Side chain replacements in a minibinder against a mycobacterial YHS domain protein

A phenylalanine on a loop of the target, a YHS domain protein from Mycobacterium, lies against a cluster of aliphatic side chains on this 68-residue minibinder. All the structures and binding effects here are computed, so however reasonable they look, none has been measured.

Target sequence: MSTHSRALVNIAGASGFALDGFDPVAFVTDNEPVNGDPSITAEHHGARYMFATSAHQQMFNANPDRYVPQFGGFCAFGVSVGALFPADIINTWEVRDGKLTVILNAGLRSEFDKDYDGNLAKADGNWPGLVGEHGK

Starting binder: SLIDLFIRLKKRLEKTGVDPDDTEKFVDKYIDEFKEESGGDVDDDEIDIVREVLYAIIYYLRKKRERR

In silico complex, binder last:
């Protein structure tokens, strides 16, 4: 644990959990949004995640970076323009190349996907600065 | 692209700001300029996207400024 090591995760949803309580493993394994069970949790980089099953919790704990959303679960479109927007998880989530992204709304998801690789690269370029500025 | 447009817009708004009491007026004016610059060849869905992102950027910058 370093005083200069920072993380930034979106916990602004009603549940106070990352991904507003959706199971991060289920997006990858089941290709669908699944509500987690508040009794089945894990902490990673200062945020709590819920899981639908103990098996998903075990998978997450074995390799959390495989399942956490890109950009801390903030809107990928927002990060690509250098800003932090909330995300509508259920209506915008996508797993592509093993990477989970969420976006503010369906219209912006469509716009992001017109040049997914290019926009993802812009978001990747902006993310460290956003973590440095807003992270904890 | 729209993302490139918004990157430039965010940089501009970081410098100039938007008066909280004039947010809607500013947004409406920007939308009119966007339509004019696009030669009138934009549909309502694209206008809705620009409006939503504009508000989201303004809100983000306002919250960022409040934390200082």
């Amino acid at each position: 644990m370093s005083t200069h090591s920072r993380a930034l995760v979106n916990i602004a949803g009603a549940s106070g959990f990352a991904l507003d309580g959706f199971d991060p493993v289920a997006f990858v394994t089941d290709n669908e949004p699944v509500n987690g069970d508040p009794s089945i949790t894990a902490e990673h980089h200062g945020a709590r995640y819920m899981f639908a099953t103990s098996a998903h919790q075990q998978m997450f704990n074995a390799n959390p970076d495989r399942y956490v959303p890109q950009f801390g679960g903030f809107c990928a479109f927002g990060v690509s323009v250098g800003a932090l927007f909330p995300a509508d998880i259920i209506n915008t989530w996508e797993v592509r190349d093993g990477k989970l992204t969420v976006i503010l709304n369906a219209g912006l998801r469509s716009e992001f996907d017109k040049d997914y690789d290019g926009n993802l690269a812009k978001a990747d370029g902006n993310w460290p600065g956003l973590v440095g500025e807003h992270g904890k | 692209s729209l993302i490139d447009l918004f990157i430039r817009l965010k940089k501009r708004l970081e410098k100039t700001g938007v008066d909280p009491d004039d947010t809607e007026k500013f947004v409406d004016k920007y939308i009119d300029e966007f339509k004019e610059e696009s030669g009138g060849d934009v549909d309502d869905d694209e206008i809705d996207i620009v409006r939503e992102v504009l508000y989201a950027i303004i809100y983000y910058l306002r919250k960022k400024r409040e934390r200082r």

That phenylalanine is F85. Binder helix 3 covers it, running from around target L108 to E133 and H134, while helix 1 covers target F77 and V81. Each variant makes replacements in the parent sequence, meaning the best binder so far.

The first variant combines I7L in helix 1 with A56S in helix 3. In the parent sequence, I7 touches target V81 and A56 touches F85. The pair is predicted to destabilize the complex severely, and no reliable bound structure emerges. A hydroxyl beside the F85 ring may be unfavorable, though leucine's different branching could also matter.

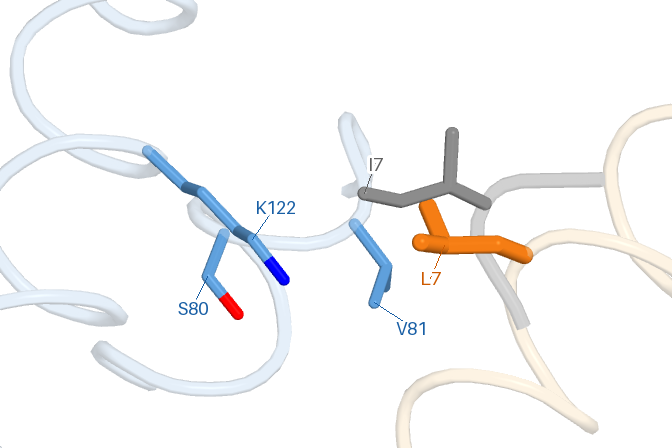
Binder I7L is shown with the old side chain gray, the new one orange, and target S80, V81 and K122 blue. Throughout, dashed lines are the polar contacts of just the one model drawn; only those that persist from model to model count as bonds in the text.

Next come I57M and Y60V in helix 3. I57 rests on target F85, while Y60 lies against A83, L84 and H134 and hydrogen-bonds to that histidine. Strong destabilization is predicted, with the binder's placement uncertain. Valine has neither the reach nor the hydroxyl of tyrosine, a likely cost that cannot be separated from the methionine's effect.

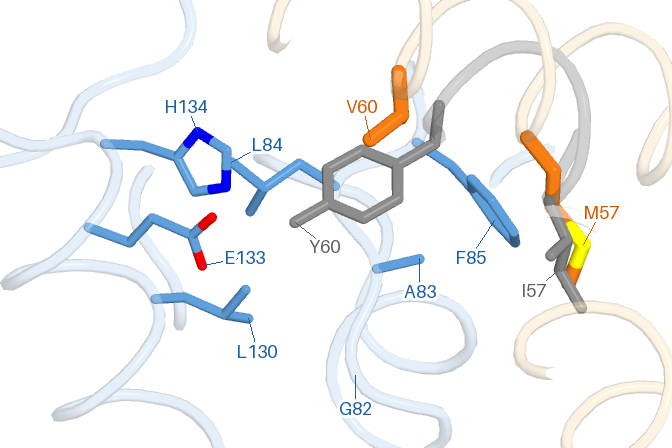
Binder Y60V and I57M appear with target A83, L84, F85 and H134.

F6V and I7V shorten helix 1 side chains that both meet target V81, with F6 also reaching F77. This variant is predicted to destabilize the complex. The valines keep those partners, but binder K10 loses target A83 and its hydrogen bond to the G82 backbone, and binder K64 leaves H134. Smaller side chains probably fill this hydrophobic patch less well.

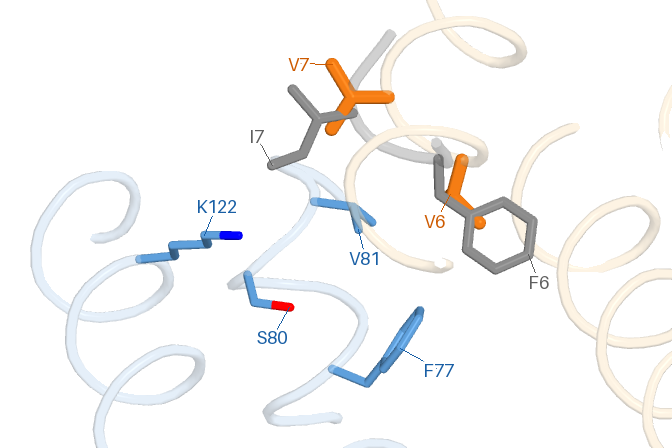
Binder F6V and I7V are drawn near target F77 and V81.

E52Y replaces a glutamate that hydrogen-bonds to target N105, and V53T a valine nestled among target F77, F85 and L108. Together they are predicted to destabilize the complex greatly, leaving no dependable model. Threonine resembles valine in shape, but its hydroxyl may be costly to bury, and the tyrosine may fit poorly beside N105.

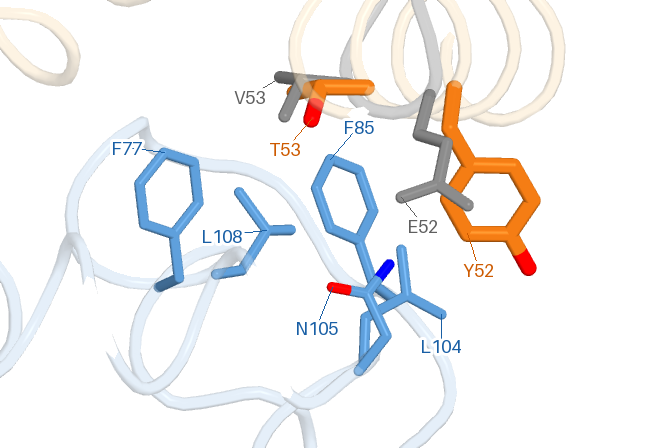
Binder V53T and E52Y are shown among target F77, F85, N105 and L108.

Another variant pairs E52N with R67K, changing the binder's hydrogen-bond partners for target N105 and H134, respectively. The prediction is a much less stable complex with no clear binding geometry. Both new side chains are shorter, so either might fall short of its partner.

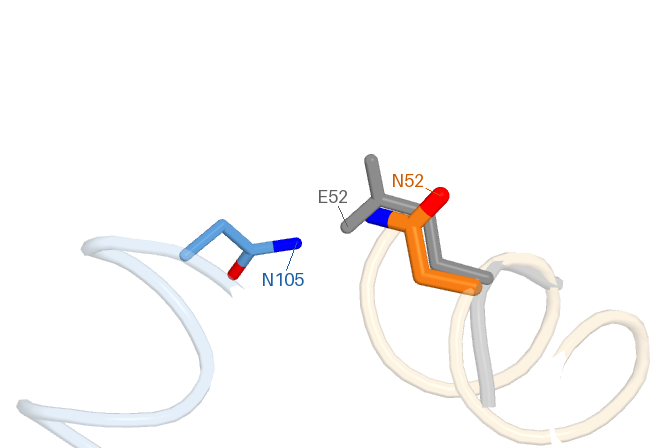
Binder E52N, overlaid on the earlier design's pose, appears with target N105.

L2H and K64R alter opposite ends of the interface, where L2 touches target E111, and K64 touches H134 and forms a salt bridge with E133. These replacements are predicted to destabilize the complex sharply. Binder H2 only grazes E111, which binder I49 now contacts, and R64 keeps the salt bridge without the packing. Losing the leucine's nonpolar surface may contribute.

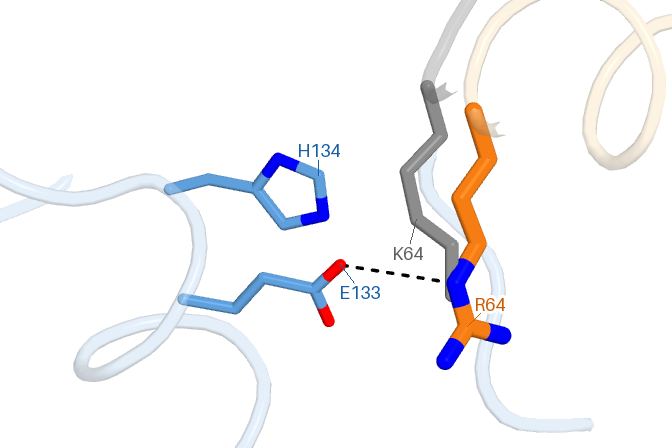
Binder K64R is drawn with target E133 and H134.

F6M, V53R and K64R change the ring against target F77 and V81, the valine against F77, F85 and L108, and the lysine paired with E133. A large loss of stability is predicted, and the binder cannot be placed reliably. Arginine's bulk and charge at the hydrophobic position 53 make it the likeliest cause, although it is not tested alone.

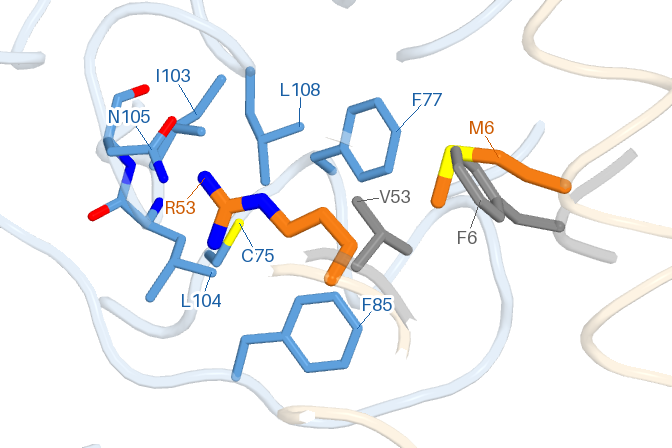
Binder V53R and F6M, overlaid on the earlier design's pose, are shown with target F77, F85 and L108.

L2F, I57V and K64Y replace residues touching, in turn, target E111, F85, and E133 with H134. The combination is predicted to destabilize the complex substantially. Binder F2 adds target F77 and L108, but V57 scarcely reaches F85, and Y64 lies on L84 and H134 with no salt bridge. Binder K10 also loses its hydrogen bond, and I49 leaves target L108. The added aromatic contacts apparently cannot offset these losses.

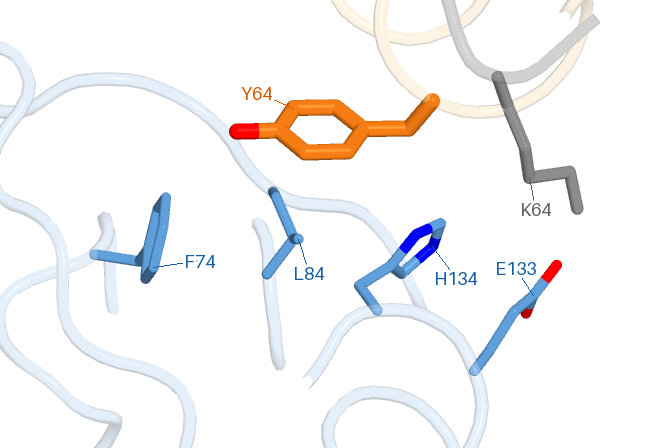
Binder K64Y appears with target L84, E133 and H134.

I3T changes a helix 1 residue touching target F77, S80, V81 and N119, while R68Q changes the terminal residue, which has no steady partner here. The complex is predicted to become far less stable, with no trustworthy arrangement. A polar group beside F77 and V81 is a plausible reason.

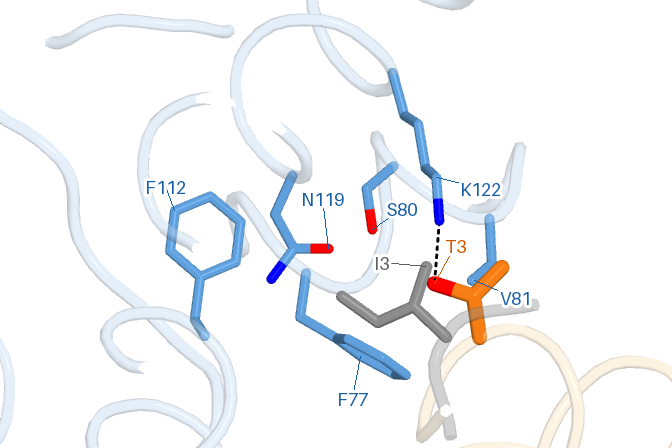
Binder I3T is shown with target F77, S80, V81 and N119.

D4T and R67K replace the aspartate salt-bridged to target K122 and the arginine hydrogen-bonded to H134. They are predicted to destabilize the complex heavily, and the new contacts are unresolved. Neutral threonine cannot form that salt bridge, but R67K now features in two poor variants and may share the blame.

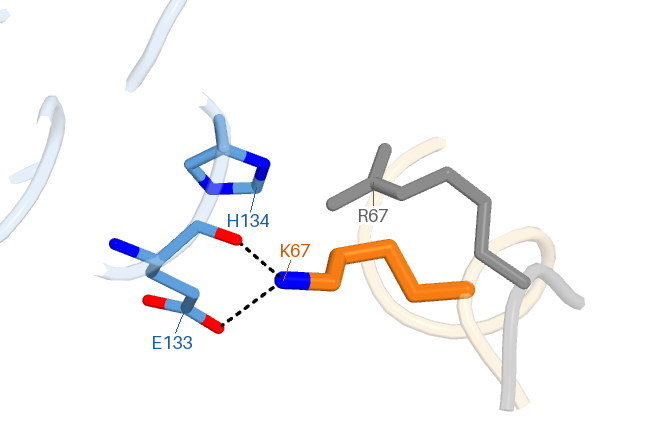
Binder R67K is drawn beside target E133 and H134.

E46L and I57L both lie in helix 3, where E46 has no lasting target contact and I57 meets F85. This pair is predicted to stabilize the complex and enters the parent sequence. L57 stays on F85 and L46 brushes target E111. Binder L2 gains F77 and E52 packs against N105, although K10 loses A83 and its hydrogen bond, and K64 loses H134. Leucine may fit F85 better, or removing a negative charge near E111 may ease repulsion.

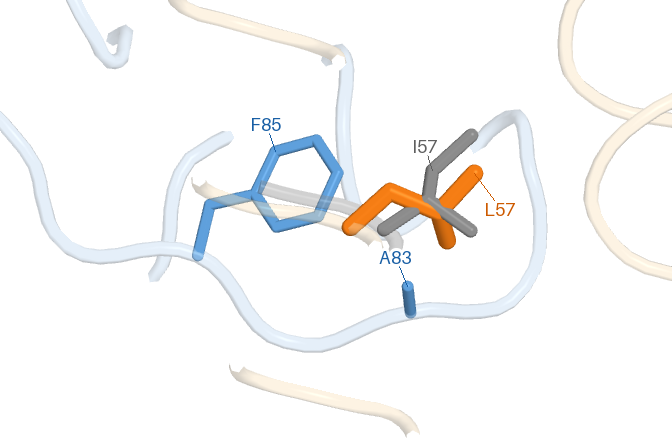
Binder I57L appears with target A83 and F85.

From this new parent sequence come L2M, F6L and Y60M. L2 contacts target F77 and E111, F6 contacts F77 and V81, and Y60 spans A83, L84 and H134. Severe destabilization is predicted, without a credible bound structure. Giving up both aromatic rings and the tyrosine's hydrogen bond probably costs more than these aliphatic side chains can restore.

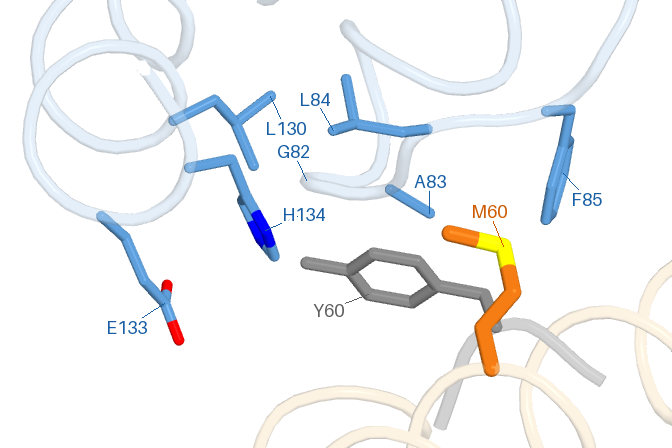
Binder Y60M is shown among target A83, L84 and H134.

S1Y and L57Y put tyrosines at the binder's first residue, which skims target K122, and at the leucine against F85. The variant is predicted to destabilize the complex strongly. Y1 finds no steady partner, and Y57 touches A83 and F85, while binder K10 and K64 lose packing against G82 and E133, respectively. The larger ring at 57 may push its surroundings apart.

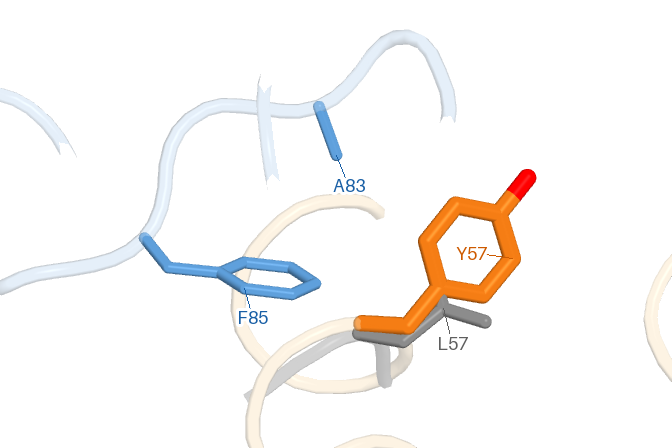
Binder L57Y is drawn with target A83 and F85.

I3W, K64N and R68H replace the isoleucine on target F77, S80, V81 and N119, the lysine paired with E133, and the unengaged terminal arginine. Predicted stability is essentially unchanged, so the parent sequence stays. W3 touches S80, V81 and K122 and hydrogen-bonds to the S80 backbone, while N64 hydrogen-bonds to E133, which H68 grazes. These gains may balance the lost salt bridges of binder D4 and K64.

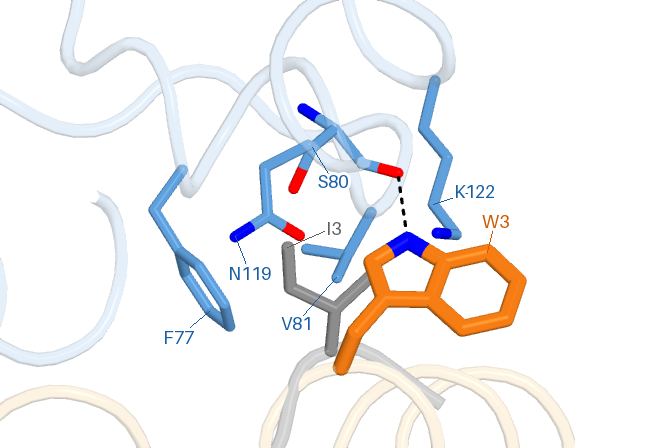
Binder I3W appears with target F77, S80, V81 and K122.

I3M changes the same isoleucine, and V53I enlarges the valine now resting on target F85 and L108. They are predicted to leave the complex about as stable as before, and neither is kept. M3 meets S80, V81 and K122, and I53 adds F77, but binder F6 loses F77 and D4 loses its salt bridge. This looks like an even trade.

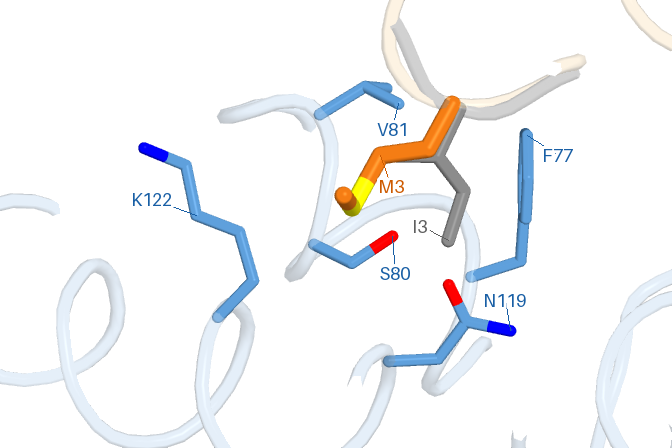
Binder I3M is shown near target F77, S80, V81 and K122.

I3A, D22E and K64R trim the isoleucine by target F77 and V81, lengthen a loop residue with no steady target contact, and replace the lysine paired with E133. This set is predicted to stabilize the complex, and all three are carried forward. A3 touches F77 and K122, binder I7 gains K122, and R64 keeps the salt bridge while adding H134. Alanine may let helix 1 settle closer. K64R also appears in earlier poor variants, so any benefit from it may depend on the accompanying replacements.

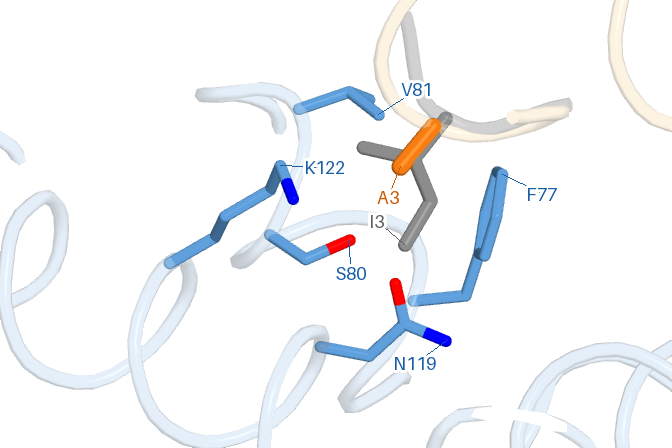
Binder I3A is drawn with target F77, V81 and K122.

T23V changes a helix 2 residue without a steady target partner, and R68Q removes an arginine that now forms a salt bridge with target E133. The complex is predicted to be greatly destabilized. V23 remains unengaged, Q68 hardly reaches E133, and binder E52 loses target L104. The missing salt bridge could contribute, but the contacts reveal nothing about the valine's role.

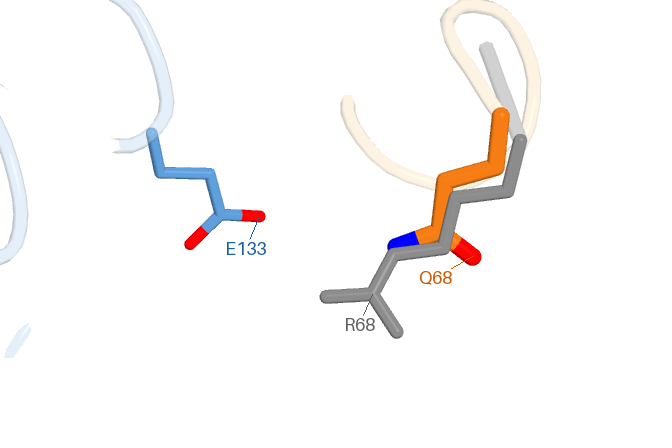
Binder R68Q appears with target E133.

Y59K, at a helix 3 position that makes no lasting target contact, is paired with the same R68Q replacement of the arginine bridging to E133. Little change in stability is predicted, and the parent sequence stands. K59 finds no partner, Q68 again only grazes E133, and binder E52 loses packing against L104 and N105. The salt bridge therefore seems dispensable, which points toward T23V in the previous variant, for reasons the contacts do not explain.

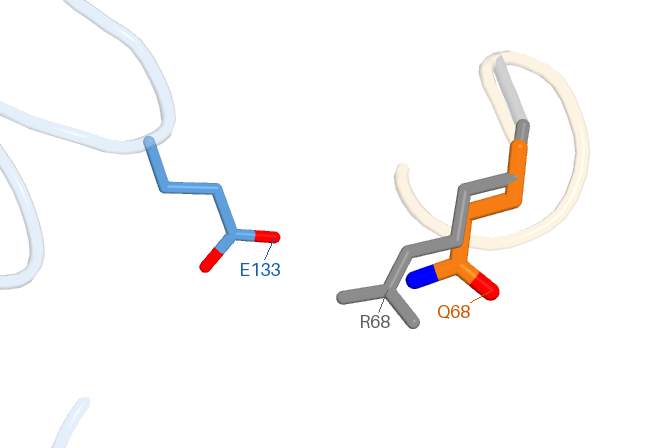
Binder R68Q is shown beside target E133.

The best design overall carries I3A, D22E, E46L, I57L and K64R. It is predicted to form a far more stable complex than the starting binder, with a confidently modelled interface.

Final binder: SLADLFIRLKKRLEKTGVDPDETEKFVDKYIDEFKEESGGDVDDDLIDIVREVLYALIYYLRKRRERR

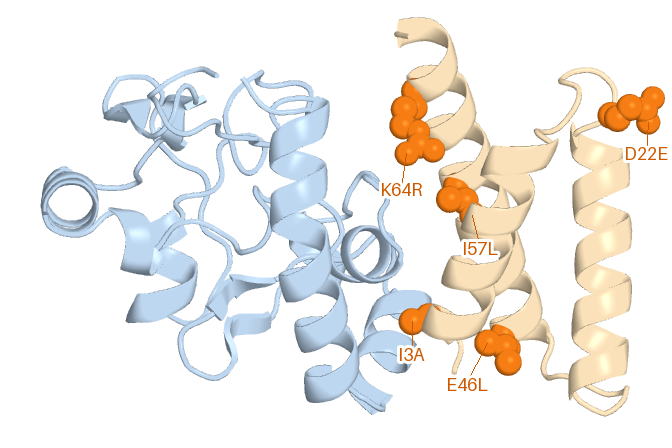
The whole final complex has the target pale blue and the binder pale orange, with side chains that differ from the start as orange spheres.

For this target, the predictions favor a closely fitted hydrophobic center. Binder V53, A56 and L57 cover target F85, I49 and V53 cover L108, and L2, F6 and I7 cover the F77 and V81 patch. Position 53 accommodates valine or isoleucine, and the better designs keep phenylalanine at 6 and leucine at 57, with another leucine at 46 beside target E111. Position 3 accepts alanine, isoleucine, methionine or tryptophan in the combinations tried, so nonpolar character seems to matter more there than size.

Around that center, the predictions favor binder Y60 against target A83, L84 and H134, an aspartate at 4 for K122, a glutamate at 52 for N105, and a basic or hydrogen-bonding residue at 64 for E133. They argue against polar or charged groups in the center, either a much smaller or a much bulkier residue at 57, and losing the ring at 6 or 60. Because every variant combines replacements, these preferences at single positions remain inferences.